# Mutating an antibody Fv against an eL8/eL30/eS12/Gadd45 domain

The antibody covers a patch formed by two helices, their adjoining loops and a neighbouring strand, where lysines and asparagines mix with hydrophobic side chains. The target is a ribosomal protein eL8/eL30/eS12/Gadd45 domain-containing protein. All structures and binding changes here were predicted computationally, and none was confirmed by measurement.

Target sequence: MSLVEKIKEAMKKNRIVYGYREVIKFIRNNKVEIVILANNAPEKVKKMILNSNVPVEIFNGGSKEIGTICGKPYPISVIAVKAEG

Starting Fv: VH: DVQLQESGPSLVKPSQTLSLTCSVTGDPRRVVKISWIRKFPGNRLEYMGYVTISGSTYYNPSLKSRISITRDTSKNQYYLDLNSVTTEDTATYYCANQNFDYWGQGTLVTVSA VL: DIVLTQSPATLSVTPGNSVSLSCRASQSVNMFLHWYQQKSHESPRLLIKYTDTLASGIPSRFRGRGRGTRFRLSINSVETEDFGMYFCQQTEEKPLTFGGGTKLEIK

In silico complex, binder last:
Amino acid sequence: MSLVEKIKEAMKKNRIVYGYREVIKFIRNNKVEIVILANNAPEKVKKMILNSNVPVEIFNGGSKEIGTICGKPYPISVIAVKAEG
Amino acid sequence: DVQLQESGPSLVKPSQTLSLTCSVTGDPRRVVKISWIRKFPGNRLEYMGYVTISGSTYYNPSLKSRISITRDTSKNQYYLDLNSVTTEDTATYYCANQNFDYWGQGTLVTVSA
Amino acid sequence: DIVLTQSPATLSVTPGNSVSLSCRASQSVNMFLHWYQQKSHESPRLLIKYTDTLASGIPSRFRGRGRGTRFRLSINSVETEDFGMYFCQQTEEKPLTFGGGTKLEIK
Repeated sequence: MSLVEKIKEAMKKNRIVYGYREVIKFIRNNKVEIVILANNAPEKVKKMILNSNVPVEIFNGGSKEIGTICGKPYPISVIAVKAEG
Repeated sequence: DVQLQESGPSLVKPSQTLSLTCSVTGDPRRVVKISWIRKFPGNRLEYMGYVTISGSTYYNPSLKSRISITRDTSKNQYYLDLNSVTTEDTATYYCANQNFDYWGQGTLVTVSA
Repeated sequence: DIVLTQSPATLSVTPGNSVSLSCRASQSVNMFLHWYQQKSHESPRLLIKYTDTLASGIPSRFRGRGRGTRFRLSINSVETEDFGMYFCQQTEEKPLTFGGGTKLEIK
């Protein structure tokens, strides 16, 4: 399953956390299937996510592309897919 | 997909530096952090540390004065250097990606006079 | 460092029977406890994430449960391919630590 397909499936199930601030708050005490970073995410954002102990992938595309996939009219640098179990 | 492979010498003398390479093939853009883990005789696993694509590192305090983890992004290679080894450093060494779902096959390093 | 204590050290089982492996943490690791299988001459294989979530491609006969400091891995109807070492790992705090392992062997 591609990363785009994973995002769209998670959107249908309301399992996406949008935005850096909300993702950082969420991963402290919740199960995370994966955190997805835009390839143009600010370095401070990448550094904080990569130094945490969560699953991570970098999207082959920027924050504008992630925003579009998520049906938002604005760019999104970081999203998290909540674990189902 | 992603493949990881450790390489380096299988025998190192005490007081020398153990140097290993983790080579990333397949889709190296999907590897954004490499951790080094070793397994001692007797099946004890030890987390050694990591380096990220942003250049950040973490070293286990038990190894901090002796360990260095670096990378060369142009070669898709990640490096472990462990200084001043003793026979206690005899172990199988693994590299793993940020999600711990891809591991190298492991390389046995024996430290012996 | 958070110490993970696994028991028993060795567990002998006849294929088809079920087993349960224990992992105890020296302090709470919340749900950040993971399980790995390692067969002879192979690399560790991630089985369970976050206490109870199956990793990709792992058969449903594997099941994790627990909370805080006490965790168990269950294997329902053990198959011959399941024999090997099992390790728990915590990612609550650095350094990441592993348990001492449980060897699952044929009875």

Numbering is sequential along each chain. Antibody residues are labelled VH or VL, and unlabelled residues belong to the target. Each mutant was built on and compared with the reference, the best design so far.

## 1. CDR-H1, H2 and L2

VH R29→I / VH T52→Q / VL D52→F was predicted to bind more weakly than the starting Fv. VH Q52 kept the threonine's packing on L50 and added hydrogen bonds to N51 and the K47 backbone, while VH position 29 stayed peripheral. However, VL F52 could not replace the aspartate's salt bridge to K31. The pose also shifted, costing packing on V32, N51 and V56. These losses may have outweighed the new bonds.

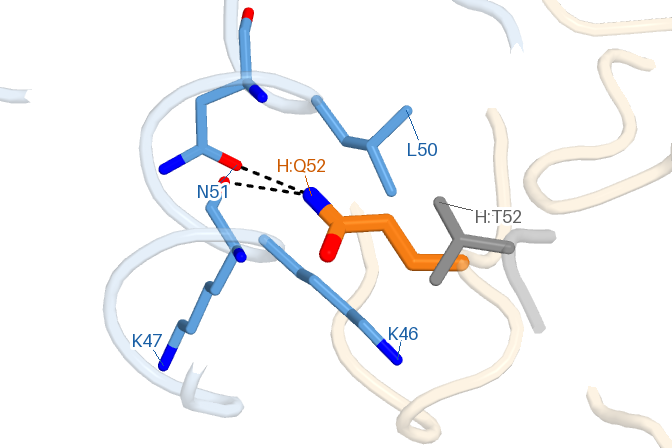
VH T52→Q near K47, L50 and N51, with the old side chain gray, the new one orange and target residues blue. The close-ups each come from a single predicted structure, whose polar contacts are dashed; the discussion ignores those that don't recur across predictions.

## 2. CDR-H2

With VH Y50→L, predicted binding was much weaker. The tyrosine had both packed against N51 and hydrogen-bonded to it. Leucine offers neither a ring nor a hydroxyl, and the mutant could not be docked reliably.

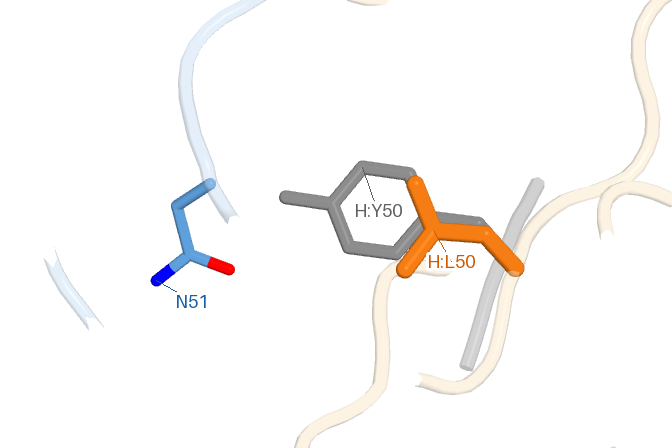
VH Y50→L beside N51.

## 3. CDR-L1

VL F32→H was predicted to bind more tightly and became the reference. Both rings only grazed I27, R28 and N30. Elsewhere, VH S54 gained packing on K47, and VL Y50 lost a hydrogen bond to the V32 backbone. Histidine may suit this polar edge better, but the contacts do not clearly explain the gain.

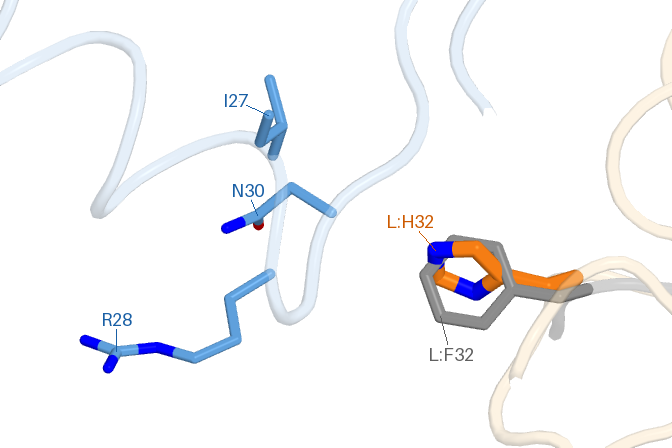
VL F32→H near I27, R28 and N30.

## 4. CDR-H2 and L2

The combination VH Y50→D / VH S54→Y / VL Y50→F was predicted to bind much more weakly. In the reference, VH Y50 held N51, VH S54 lay against K47, and VL Y50 covered K31, V32 and P55. No dependable pose emerged for the mutant, so the damage could not be traced to one position.

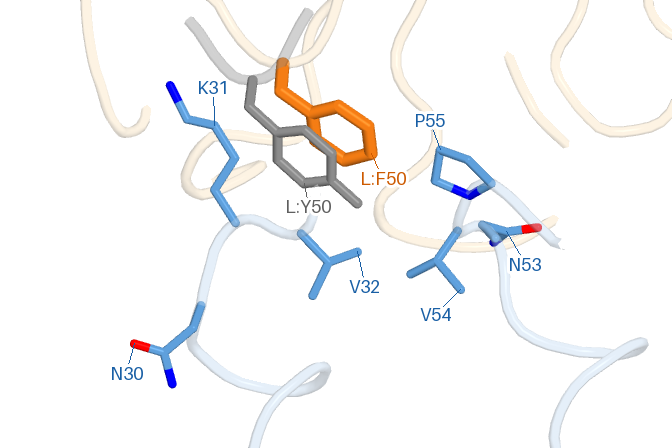
VL Y50→F near K31, V32 and P55.

## 5. CDR-L1

VL N30→K gave tighter predicted binding and was carried forward. The asparagine had hardly reached N29. The longer lysine packed against it and hydrogen-bonded to both N29 and the R28 backbone, plausibly giving the antibody a new hold on this helix end.

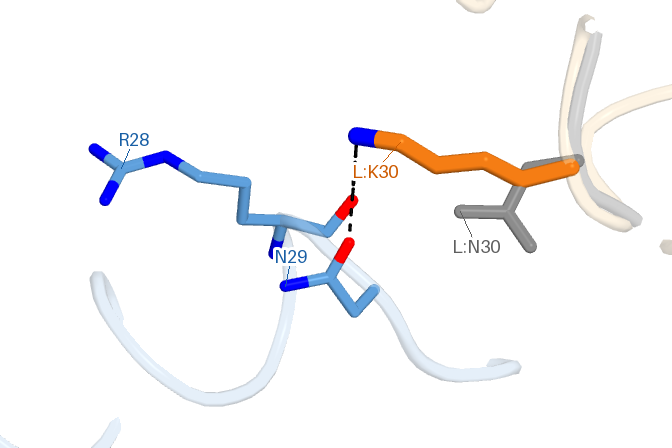
VL N30→K beside R28 and N29.

## 6. CDR-H1, H2 and L3

For VH R30→G / VH S56→G / VL T91→D, the prediction was much weaker binding. VH R30 had formed a salt bridge with E57, VH S56 had skimmed K47 and N51, and VL T91 had bonded to N53 through its backbone. The mutant's placement was too uncertain to read. Glycine cannot form the salt bridge and can loosen loops, either of which might have contributed.

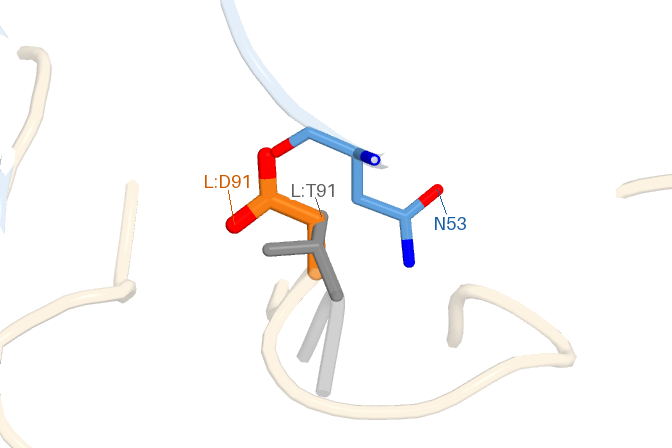
VL T91→D beside N53.

## 7. CDR-H2

On its own, VH Y50→D was predicted to bind much more weakly. Tyrosine had packed on N51 and bonded to its side chain and backbone, whereas the short aspartate made no lasting target contact. VH S54 also lost its packing on K47. Polarity without reach was apparently insufficient, and this mutation could account for much of mutant 4's decline.

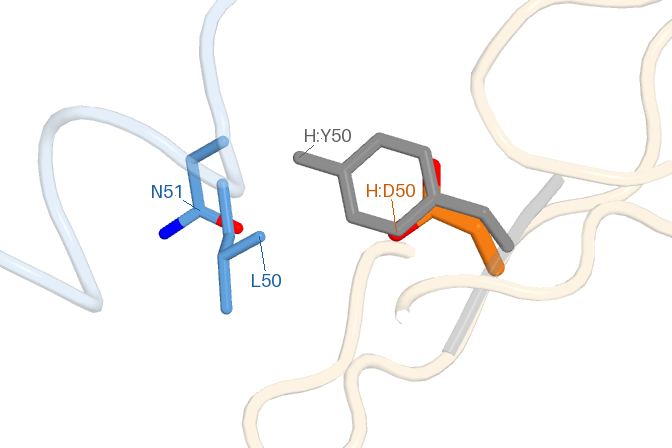
VH Y50→D near L50 and N51.

## 8. CDR-H2

VH S56→Q weakened predicted binding greatly. Where serine had only brushed K47 and N51, glutamine packed on K47 and hydrogen-bonded to its backbone. These added contacts leave the decline unexplained.

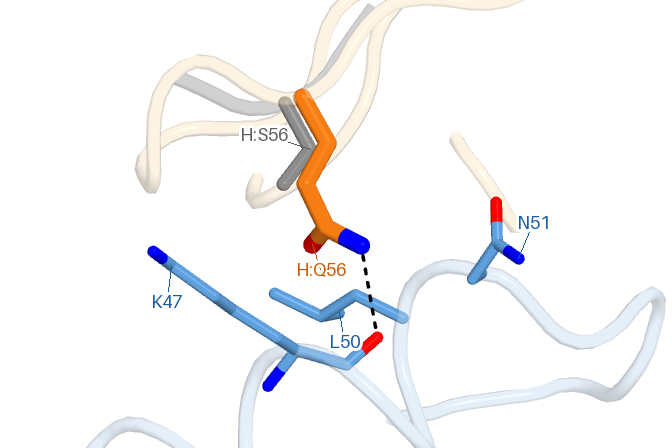
VH S56→Q near K47, L50 and N51.

## 9. CDR-H2 and L3

VH S54→L / VH S56→Q / VL T91→S was predicted to bind more tightly, and all three mutations entered the reference. VH L54 gave up the serine's hydrogen bond to E43 but extended its packing from K47 to K46 and L50. Lysine's hydrocarbon stem can make a good partner for leucine. VH Q56 bonded to the K47 backbone and packed on K47 and N51, while VL S91 retained the backbone bond to N53. Since the glutamine had fared badly alone, the gain presumably depended on one or both companions.

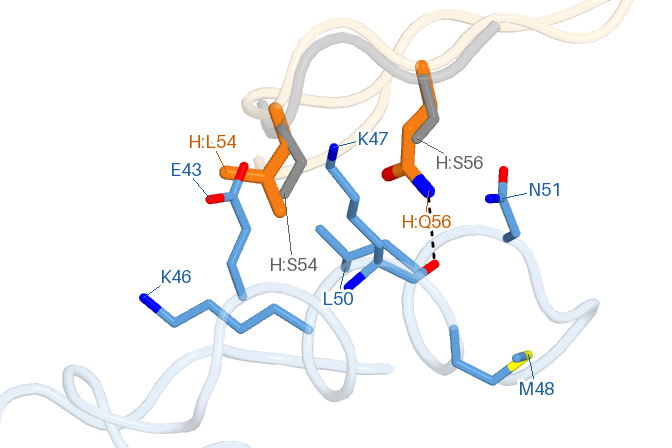
VH S54→L / VH S56→Q along the helix bearing E43, K46, K47, L50 and N51.

## 10. CDR-H1, H2 and H3

Predicted binding fell sharply with VH K33→Y / VH Y50→T / VH Q98→F. The lysine had hydrogen-bonded to the L50 and S52 backbones, probably capping carbonyls at the helix end. VH Y33 instead packed on L50 and bonded to the V54 backbone. VH T50 lost hold of N51, and both VH F98 and VH N99 were left without bonds to the V56 backbone. VH R29 gained contacts with I58, but VH D27 approached the like-charged E57. Losing several polar anchors together probably drove the result.

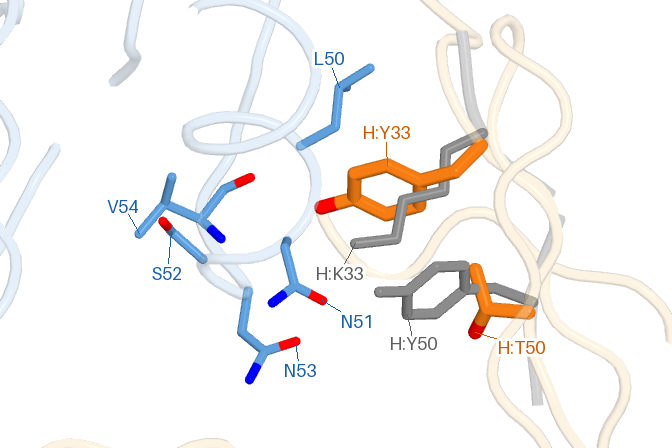
VH K33→Y / VH Y50→T near L50, N51, S52 and V54.

## 11. CDR-L2 and L3

VL Y50→Q / VL E93→L / VL L96→V was predicted to bind more weakly. VL Q50 kept K31 but lost V32 and P55, and the shorter VL V96 no longer packed on N53, although VL S91 now did. VL position 93 remained marginal, and VL H32 lost packing it had acquired on N29. Reduced surface coverage is a likely cause.

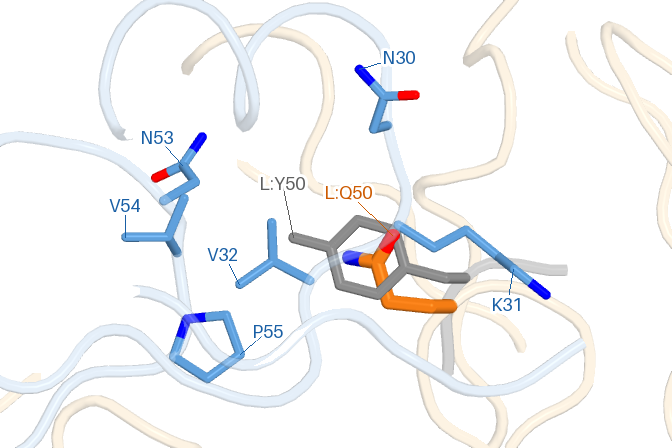
VL Y50→Q near K31, V32 and P55.

## 12. CDR-H3, L1 and L3

Much weaker binding was predicted for VH Q98→L / VL H32→L / VL E93→H. VH L98 packed on P55 and V56, but lacked the amide that had bonded to the V56 backbone, and VH N99 lost its bond there too. VL L32 gave up the histidine's bond to the I27 backbone and its packing on N29, while VL H93 made no stable contact. Hydrophobic packing seemed a poor substitute for these hydrogen bonds.

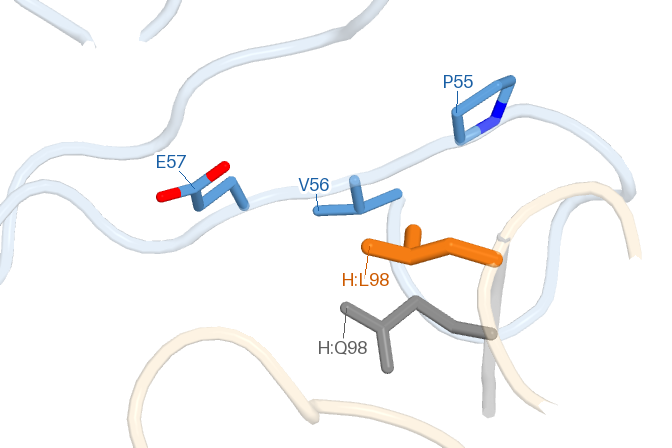
VH Q98→L beside P55, V56 and E57.

## 13. CDR-L2

The single mutation VL Y50→I was predicted to bind more weakly. Isoleucine packed on K31 and gained a backbone hydrogen bond to it, but missed V32 and P55. Other VL packing on N29 and N53 also disappeared. The broad tyrosine ring may both span this patch and steady the surrounding loops.

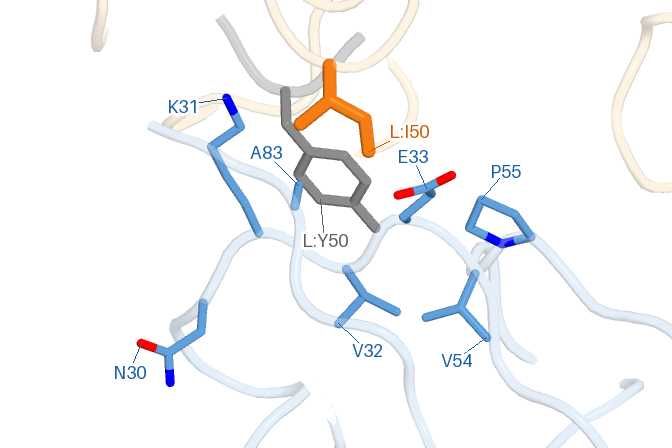
VL Y50→I near K31, V32 and P55.

## 14. CDR-L3

VL S91→Y led to much weaker predicted binding. The backbone bond to N53 survived, and the ring added packing there. However, VL K30 and VL H32 lost packing on N29, as did VL M31 on K31, suggesting that the extra bulk disturbed CDR-L1.

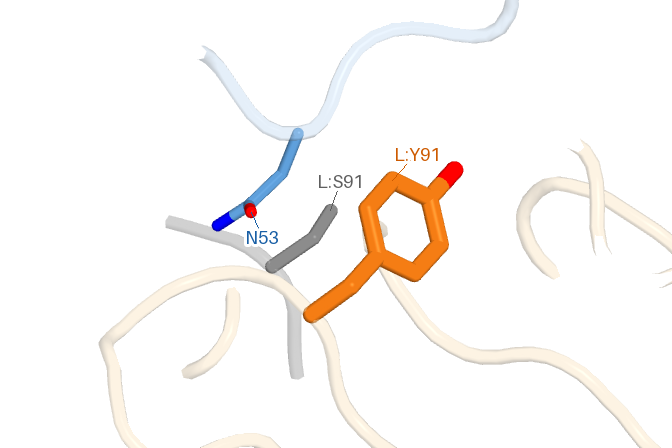
VL S91→Y beside N53.

## 15. CDR-H2

With VH Y50→S, the Fv was predicted to bind more weakly. Serine lost both hydrogen bonds to N51, though VL K94 gained one to that residue, perhaps cushioning the loss. A hydroxyl apparently needs the tyrosine ring to carry it far enough.

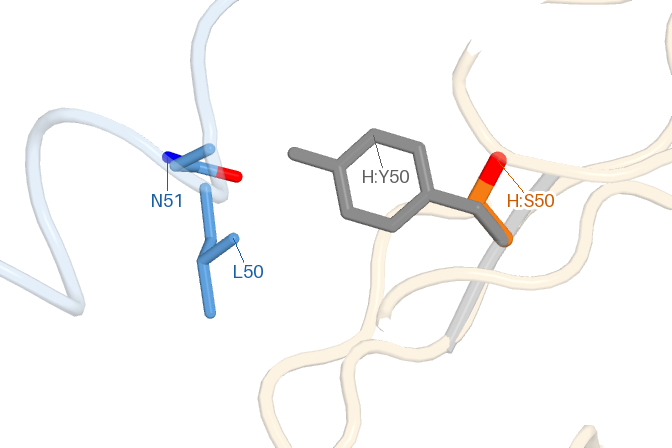
VH Y50→S near L50 and N51.

## 16. CDR-L1

VL M31→E left predicted binding about the same and was not kept. Glutamate packed on K31 as methionine had, forming no salt bridge despite the opposite charges.

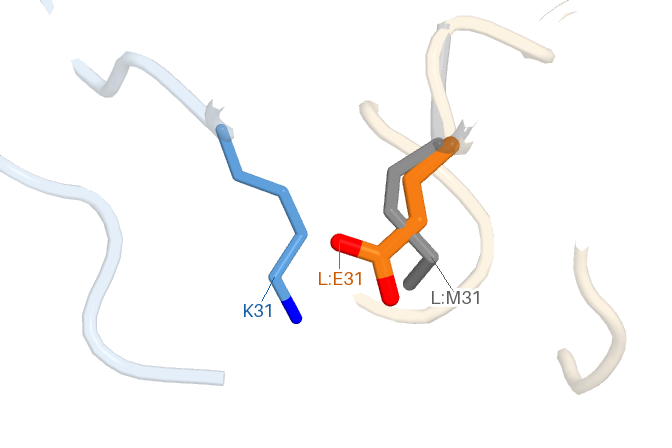
VL M31→E beside K31.

## 17. CDR-H3 and L3

VH N99→F / VL S91→E / VL L96→R was predicted to bind far more weakly. VH F99 packed on I34, P55 and V56 but sacrificed the bond to the V56 backbone. At N53, VL E91 added packing and VL R96 traded packing for a hydrogen bond. Other VL contacts with R28, N29 and P55 were lost, so the three larger side chains may have crowded the interface.

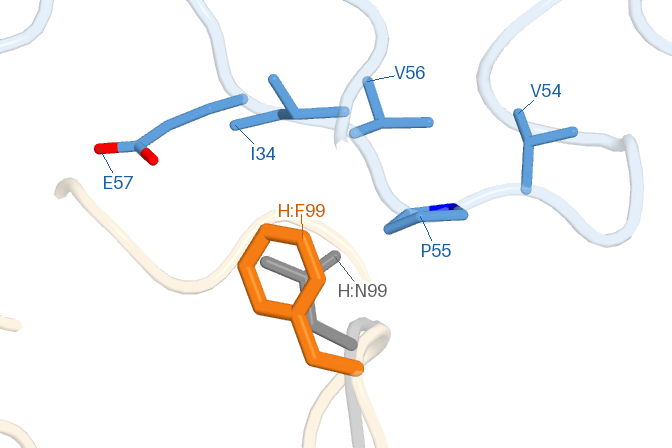
VH N99→F near I34, P55 and V56.

## 18. CDR-H1, H2 and L2

For VH R30→K / VH L54→I / VL Y50→H, predicted binding was much weaker. VH I54 preserved the packing on K46, K47 and L50, but VH K30 lost the E57 salt bridge, and VL H50 covered only K31. VH Y50 also lost its bond to the N51 backbone, and VL H32 its packing on N29. Even these similar residues apparently could not reproduce the reach of arginine and tyrosine.

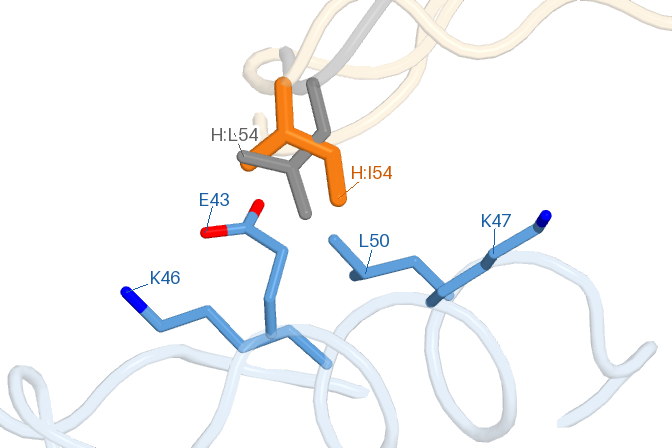
VH L54→I beside K46, K47 and L50.

## The final design

Mutant 9 was the best overall, carrying VH S54→L / VH S56→Q / VL N30→K / VL F32→H / VL T91→S. It was predicted to bind much more tightly than the starting Fv, with a confidently modelled interface.

Final Fv: VH: DVQLQESGPSLVKPSQTLSLTCSVTGDPRRVVKISWIRKFPGNRLEYMGYVTILGQTYYNPSLKSRISITRDTSKNQYYLDLNSVTTEDTATYYCANQNFDYWGQGTLVTVSA VL: DIVLTQSPATLSVTPGNSVSLSCRASQSVKMHLHWYQQKSHESPRLLIKYTDTLASGIPSRFRGRGRGTRFRLSINSVETEDFGMYFCQQSEEKPLTFGGGTKLEIK

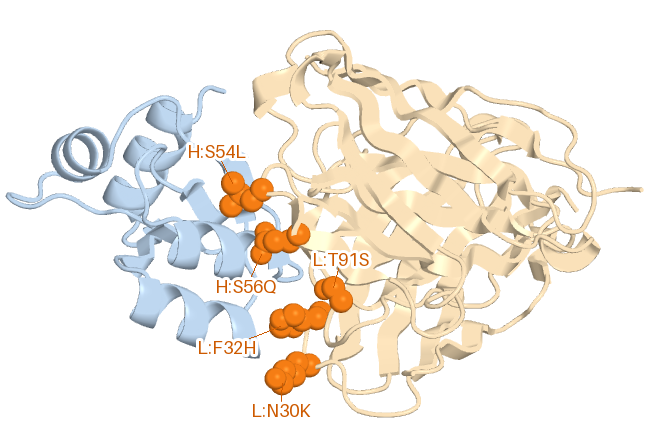
The final complex, with the target pale blue, the Fv pale orange and side chains that differ from the start as orange spheres.

## What this target wants

The predictions favor a tyrosine at each chain's position 50, with VH Y50 bonding to N51 and VL Y50 spanning K31, V32 and P55. At the R28–N29 helix end they favor polar residues, VL K30 and VL H32, each supported by a single mutation. Along K46–N51, hydrophobic VH L54 with the amide of VH Q56 was favored only in combination with VL S91.

Combined mutants suggest, less directly, keeping the salt bridges from VH R30 to E57 and VL D52 to K31. The same applies to the backbone-binding VH K33, VH Q98 and VH N99, and to VL L96 against N53.

The models disfavor shortening either tyrosine, adding bulk at VL position 91, introducing VH Q56 alone, and trading backbone hydrogen bonds for hydrophobic packing.